The target is a transcription elongation factor GreA/GreB C-terminal domain-containing protein from Asticcacaulis.

Target sequence: MTAQKTRLPAIQIGDDDFRALEALTGSVAGPLAAAAEQLLTELERAHRKSQAKIPATVVAMGDRITFDRNGAETTGTLVLPHEADINAGRLSVLTPVGAALIGLSIGQSIAYRTPGGVSHTLTVRAIERPPLEWP

Starting minibinder sequence: SEEEARREFEEALREMGLSEEEAREVAREAERQIRRALRESPFARRLLAEDEGPYMVLQAALYRVRGGRLPEEGGEKVHEAFKRFVEELMRQ

Computed backbone of the complex, before any changes:
Amino acid sequence: MTAQKTRLPAIQIGDDDFRALEALTGSVAGPLAAAAEQLLTELERAHRKSQAKIPATVVAMGDRITFDRNGAETTGTLVLPHEADINAGRLSVLTPVGAALIGLSIGQSIAYRTPGGVSHTLTVRAIERPPLEWP
Amino acid sequence: SEEEARREFEEALREMGLSEEEAREVAREAERQIRRALRESPFARRLLAEDEGPYMVLQAALYRVRGGRLPEEGGEKVHEAFKRFVEELMRQ
């Protein structure tokens, strides 16, 4: 038992998300390859469930997440790369921040590194799953 | 200048394997997002000043044009040229 293994949070990923994310990592090269491999590593250790069984407290694709980063509260929606739009707060899962968020529970913190090597820590504060959260 | 930085970015894309038309389309898509951020979004502007913002804009543009099917080589030059392009656009 090592400190690294006991510090990594268990993550949960629904089957629909898993399929979409795996397809992303399998088709990426060049400037995106490192992020894809990081995401693939997370997918390989994730506990898979049917999509409907993913708790509302666990970050899933399409969720609007409120999280602390650098002492500031930030809100963004987790999306696929072609849907990303920094102006609309749509954050690509195939980025350091996006890969760090997927599968985390409210209250969990994780460190991640930007492409330039800068380290950040984020903490998930809230999750809004609009179609299911707000009937 | 913005024009010089854009030309260098498009050249880097072509060296990576994109056609001339694909490189222009990637640059157009990326510039559109950046210029909107500069007009309308303090948050996006701050993100563009960090290296995650440019990375995310580049990725979205590449995925729109090529779907992520990119050659293994040339990616670092593309990323660095794009960061320079973003810097030039932000000087205005």

All structures and outcomes here are predicted, and none rests on a binding measurement.

## Step 1: E52F, Y55F and Q59K

The predicted effect of E52F, Y55F and Q59K is a large drop in target engagement relative to the starting design. Originally, Glu52 in binder helix 4 forms a salt bridge with target Arg69 and hydrogen bonds to target Tyr112 and the Val97 backbone. Binder Tyr55 rests against target Leu32, Thr95, Pro96 and Pro115, while binder Gln59 hydrogen-bonds to target Ser92 and the Leu94 backbone. The variant cannot be placed reliably. Lost polar pairing is a plausible cause, though no mutation is tested alone.

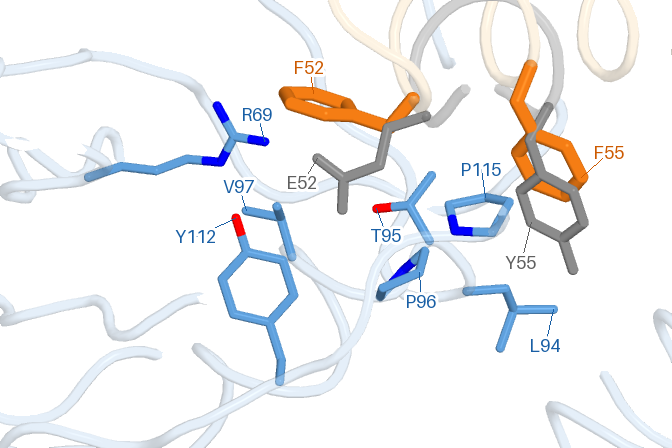
E52F and Y55F near target Arg69, Pro96 and Tyr112, with old side chains gray, new ones orange and target residues blue. These views use one predicted model apiece and draw its polar contacts as dashes; the description keeps to bonds found in a majority of the models.

## Step 2: R36E and V65A

With R36E and V65A, affinity will probably stay about the same. Position 36 in binder helix 2 touches target Asn87 as either arginine or glutamate, so its charge seems unimportant here. Binder position 65 has no consistent contact before or after. The starting design is kept.

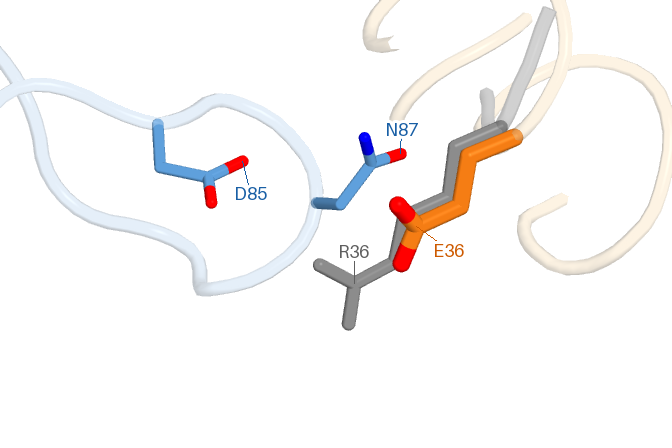
R36E beside target Asp85 and Asn87.

## Step 3: Q33E and Q59M

The Q33E/Q59M variant and the best design so far are predicted to bind about equally. In binder helix 2, Glu33 keeps the backbone hydrogen bond to target Asn87 and adds one to the target's Ile86 backbone, but approaches the like-charged target Asp85. Binder Met59 gives up glutamine's hydrogen bonds and touches only target Leu32. Gains and losses may cancel, and neither mutation is kept.

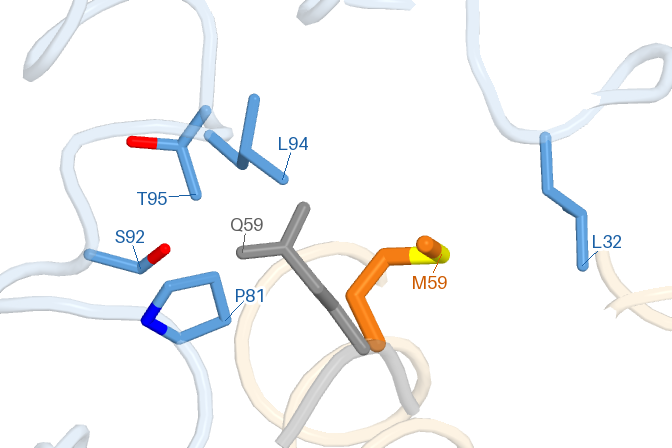
Q59M among target Leu32, Ser92 and Leu94.

## Step 4: Q33F and E52Y

As for Q33F and E52Y, this binder is expected to hold the target far more loosely. No reliable arrangement of the complex emerges. Tyrosine cannot replace the salt bridge from binder Glu52 to target Arg69, a likely cost, although phenylalanine at binder position 33, beside target Asn87, may contribute.

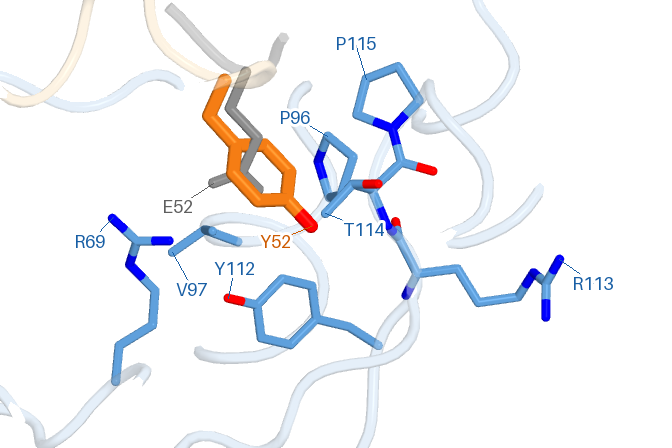
E52Y near target Arg69, Val97 and Tyr112.

## Step 5: Q59A and L62K

Against the target, Q59A and L62K make for a worse predicted binder. Binder Ala59 is too short to reach target Ser92 and Leu94, and only grazes target Leu32. One turn along helix 4, binder Leu62 brushes target Pro31, whereas lysine finds no lasting partner. Both changes thin the contact with this largely nonpolar patch, which may explain the loss.

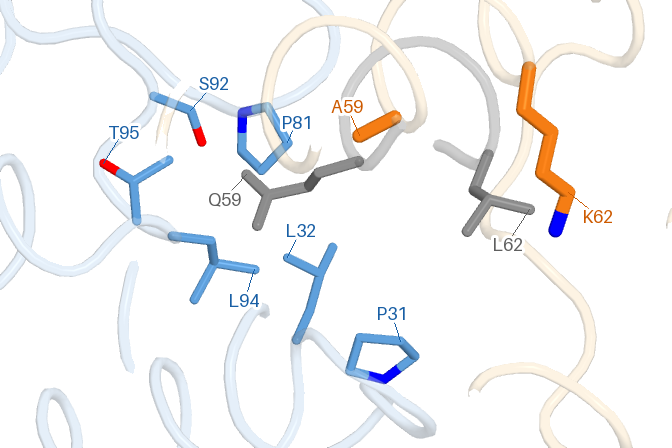
Q59A and L62K near target Pro31, Leu32, Ser92 and Leu94.

## Step 6: A37L and G68M

With A37L and G68M introduced, predicted affinity falls steeply. Ala37 in binder helix 2 makes a backbone hydrogen bond to target Asn87, and Gly68 in a binder loop skims target Ser27, Val28 and Ala29. Larger side chains could crowd either site, but the variant's placement is too uncertain to tell.

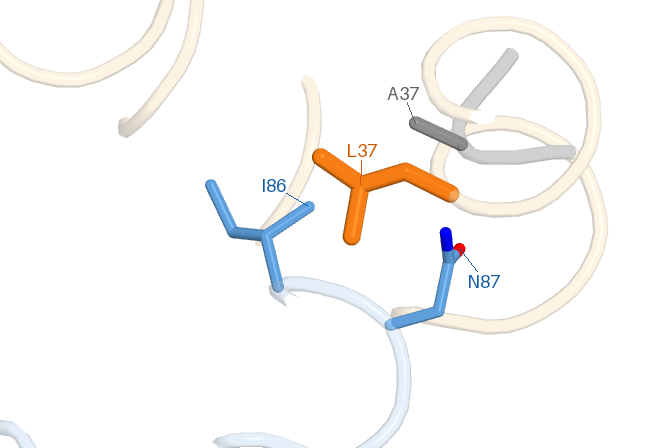
A37L beside target Ile86 and Asn87.

## Step 7: A37G and L62V

The predicted effect of A37G and L62V is improved target engagement over the best design so far. Binder Gly37 retains the backbone hydrogen bond to target Asn87, which needs no side chain. Binder Val62 settles against target Leu32, where leucine only brushed target Pro31. Smaller residues may allow a closer fit, though their separate shares are unknown. Both mutations are carried forward.

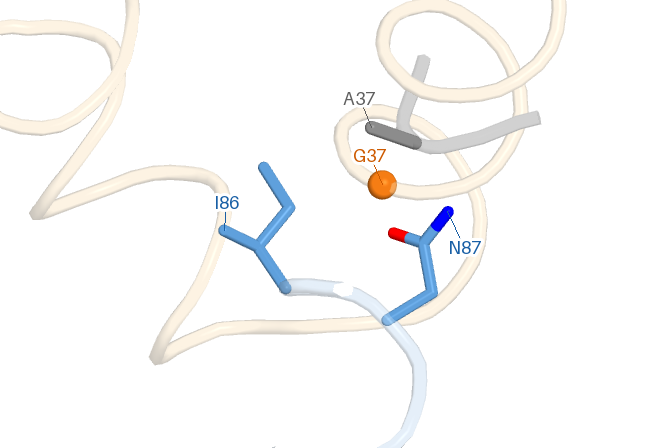
A37G beside target Ile86 and Asn87.

## Step 8: E52I, A60I and E72K

With E52I, A60I and E72K, affinity will probably decrease sharply. Binder Ile52 still touches target Val97 but cannot form glutamate's salt bridge or hydrogen bonds. Binder Ile60 meets target Ala84 as alanine does, and binder loop position 72 remains peripheral. Binder Arg64 also loses its hydrogen bonds to the target backbone at His82 and Ala84, so the damage may extend beyond position 52.

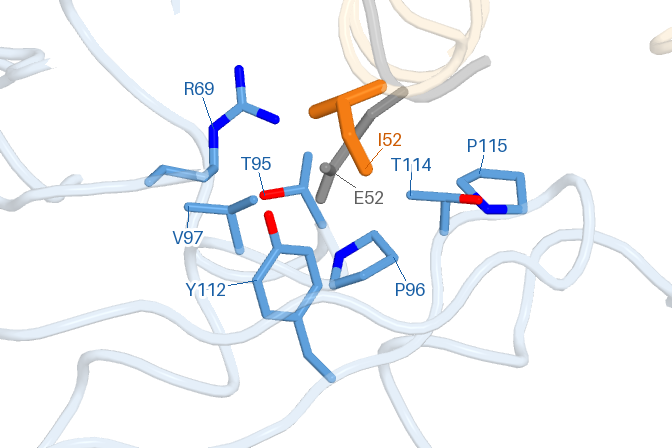
E52I near target Arg69, Val97 and Thr114.

## Step 9: L58K and L70M

The L58K/L70M variant is predicted to bind more weakly than the best design so far. Leu58 in binder helix 4 and Leu70 in the following loop both lie against target Leu32, and Leu70 shares a backbone hydrogen bond with target Ala29. Neither replacement keeps a stable contact, suggesting that this greasy target loop benefits from snug nonpolar cover.

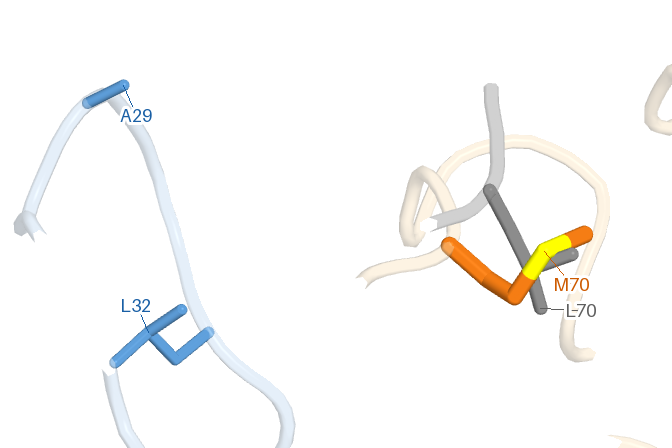
L70M near target Ala29 and Leu32.

## Step 10: E52K, L58D and V62S

As for E52K, L58D and V62S, this binder is expected to grip the target much more loosely. The complex cannot be modelled with confidence. Binder Lys52 would bring positive charge toward target Arg69, while binder Asp58 and Ser62 would offer polar groups to target Leu32. Any of these mismatches could contribute.

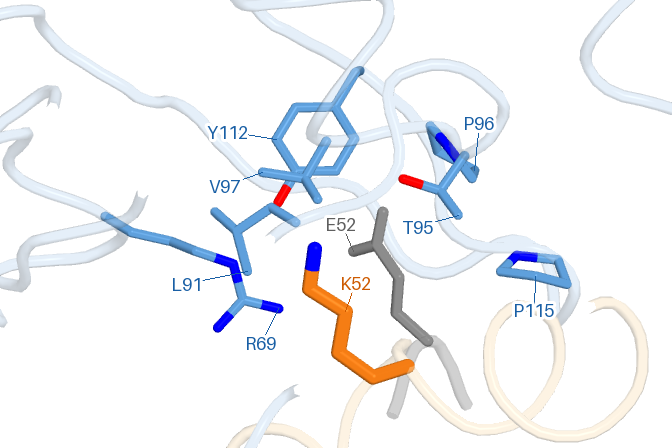
E52K, laid onto the earlier design's pose, near target Arg69, Val97 and Tyr112.

## Step 11: L47F and A60P

Against the target, L47F and A60P make for a better predicted binder. In binder helix 3, position 47 trades contact with target Ile86 for contact with target Arg69, whose side chain can lie favorably against an aromatic ring. Binder Pro60 still touches target Ala84, and since proline often strains helices, its role is unclear. Elsewhere, binder Met16 reaches target Leu32 and binder Gln33 gains a hydrogen bond to target Asn87, while a few other contacts lapse. Both mutations are carried forward.

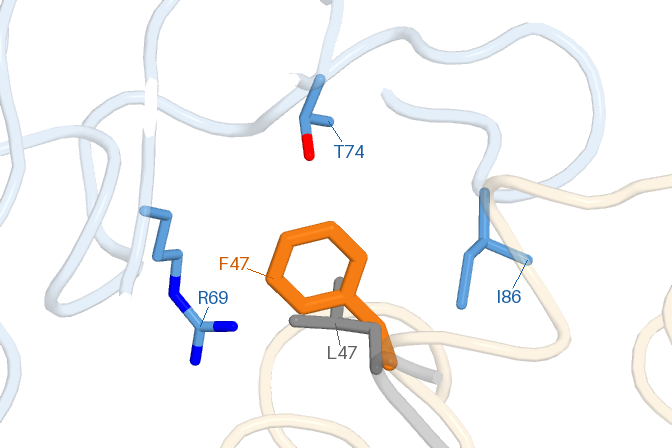
L47F among target Arg69, Thr74 and Ile86.

## Step 12: A44Y and Q59M

With A44Y and Q59M introduced, predicted affinity falls a long way. Tyr44 in binder helix 3 touches target Ile86, as alanine does, but its bulk may displace neighbors, since binder Phe43 loses target Thr75 and Gly89. Binder Met59 lies against target Pro31 and Leu32, giving up hydrogen bonds to target Ser92 and the Leu32 and Leu94 backbone.

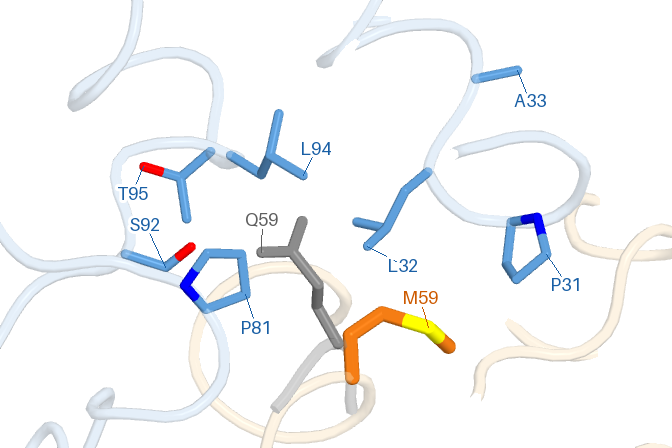
Q59M among target Pro31, Leu32, Ser92 and Leu94.

## Step 13: R36E and Q59M

The predicted effect of R36E and Q59M is reduced target engagement relative to the best design so far. Binder Glu36 preserves the contact with target Asn87, while binder Met59 again forfeits glutamine's hydrogen bonds, making it the likelier cause. Both mutations appeared in neutral steps earlier, so their cost may depend on the surrounding sequence. The milder loss than in step 12 suggests that A44Y adds its own penalty.

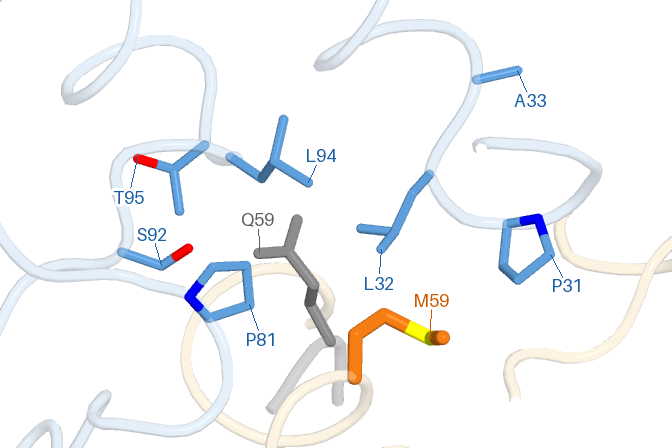
Q59M near target Leu32, Ser92, Leu94 and Thr95.

## Step 14: F43Q, Y55D and M56L

With F43Q, Y55D and M56L, affinity will probably increase. In binder helix 3, Gln43 gives up phenylalanine's broad contact but stays against target Thr74 and hydrogen-bonds to the backbone of target Thr75 in a strand. Binder Asp55 touches only target Thr95 and Pro96, so the tyrosine ring appears dispensable. Binder Leu56 keeps target Ile86 and Leu91 and adds Thr95. The new hydrogen bond and the leucine's fit may outweigh the lost aromatic contacts. All three mutations are carried forward.

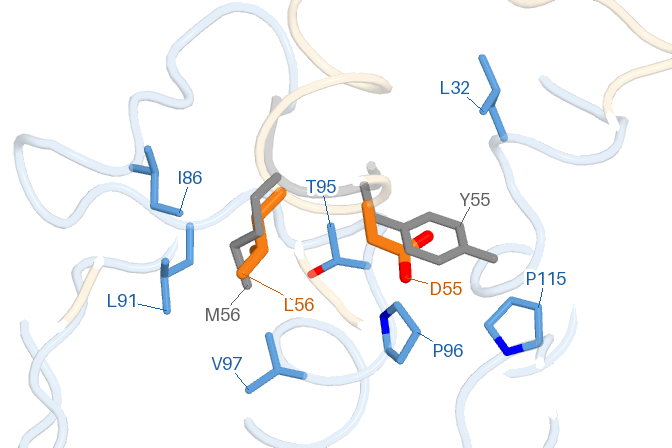
Y55D and M56L near target Ile86, Leu91, Thr95 and Pro96.

## Step 15: F47A and E52I

The F47A/E52I variant is predicted to bind far more weakly than the best design so far. Binder Ala47 retains target Ile86 but loses Arg69 and Thr74. Binder Ile52 touches target Arg69 and Val97 without any polar bonds. The target arginine thus loses both an aromatic neighbor and a charged partner, which plausibly explains the drop.

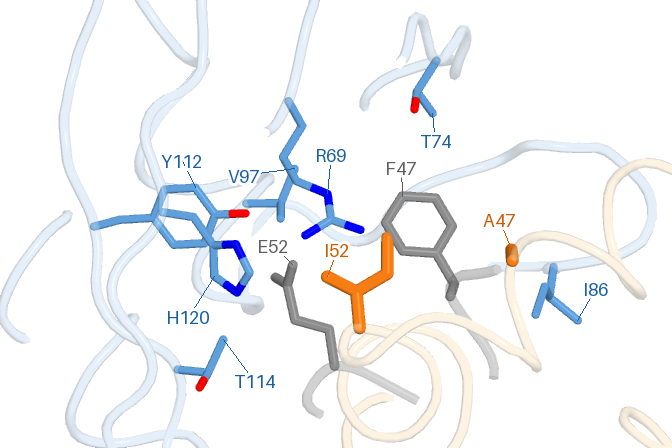
E52I and F47A around target Arg69, Thr74, Ile86 and Val97.

## Step 16: E52L and V57Y

As for E52L and V57Y, this binder is expected to hold the target far more loosely. Binder Leu52 merely touches target Arg69. In helix 4, binder Tyr57 keeps valine's contact with target Ile86 and adds a hydrogen bond to Asn87. However, the binder shifts, and its Gly37 loses the backbone bond to that asparagine. The new contacts apparently cannot offset these losses.

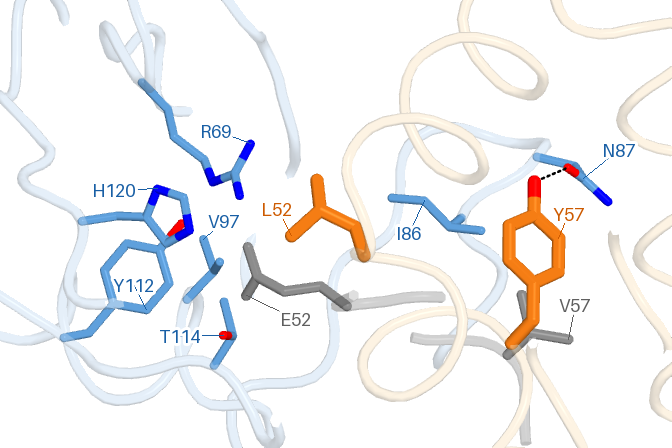
E52L and V57Y near target Arg69, Ile86 and Asn87.

## Step 17: S41R and Q43H

Against the target, S41R and Q43H make for a much worse predicted binder. In a binder loop, Arg41 hydrogen-bonds to the backbone of target Asn87, which serine only grazes. Binder His43 leaves target Thr74 and Thr75 and bonds to the target's Ile86 backbone. Losing the strand contact may matter, but the contacts alone do not explain so large a fall.

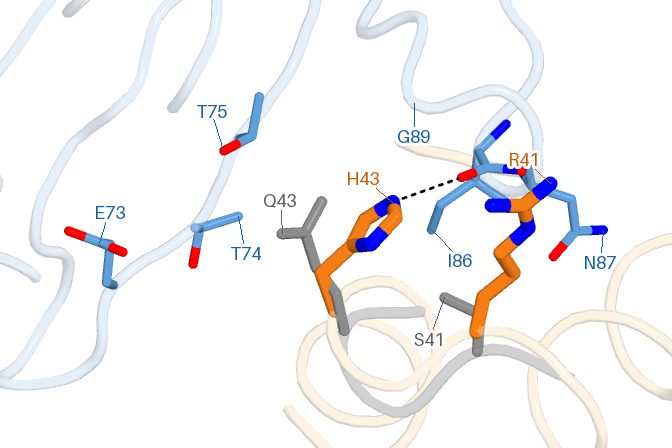
Q43H and S41R near target Thr74, Thr75, Ile86 and Asn87.

## Step 18: Q59L and P60Y

With Q59L and P60Y introduced, predicted affinity falls sharply. Binder Leu59 touches target Leu32 and Thr95 but cannot make glutamine's hydrogen bonds. Binder Tyr60 gains no partner beyond target Ala84. Farther away, binder Gln43 loses target Thr74 and binder Phe47 loses target Arg69, suggesting a wider disturbance from either mutation or both.

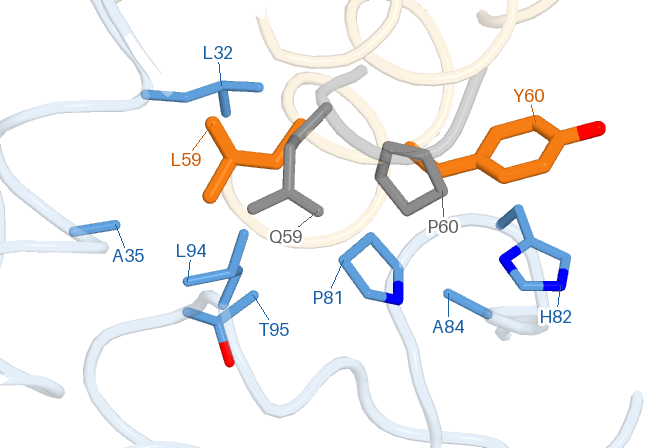
Q59L and P60Y near target Leu32, Ala84, Leu94 and Thr95.

## What the predictions favor

The best design overall comes from step 14 and combines A37G, F43Q, L47F, Y55D, M56L, A60P and L62V. It is predicted to bind far better than the starting design, with a confidently modelled interface.

Final sequence: SEEEARREFEEALREMGLSEEEAREVAREAERQIRRGLRESPQARRFLAEDEGPDLVLQPAVYRVRGGRLPEEGGEKVHEAFKRFVEELMRQ

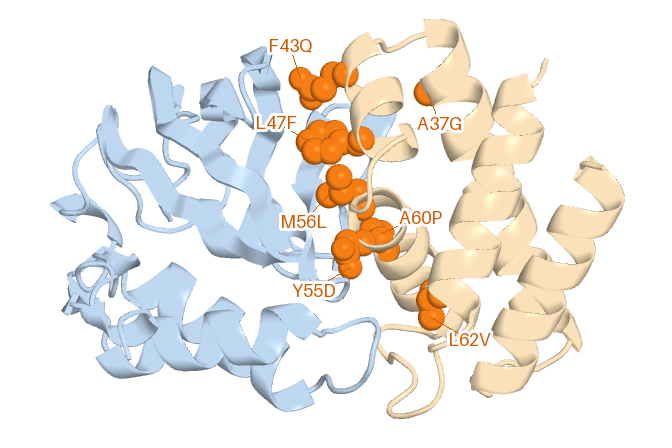
The final complex, with the target pale blue, the binder pale orange and side chains that differ from the start shown as orange spheres.

The predictions favor two polar anchors on binder helix 4. Glu52 pairs with target Arg69, Tyr112 and the Val97 backbone, and every variant replacing it fares far worse, although always alongside other mutations. Gln59 bonds to target Ser92 and the nearby backbone, and no variant replacing it improves the design.

Around these anchors, the models favor compact nonpolar side chains: binder Leu58, Val62 and Leu70 against target Leu32, and binder Ala44, Leu56 and Val57 against target Ile86. The improved designs also place an aromatic ring at binder position 47 beside target Arg69 and a glutamine at 43 against the target strand, while 55 tolerates a small acidic residue.

The changes to avoid, on these predictions, are removing the charge at binder position 52 or the hydrogen bonding at 59, putting polar or charged groups at 58 and 62, and adding bulk at 37, 44, 57 or 60.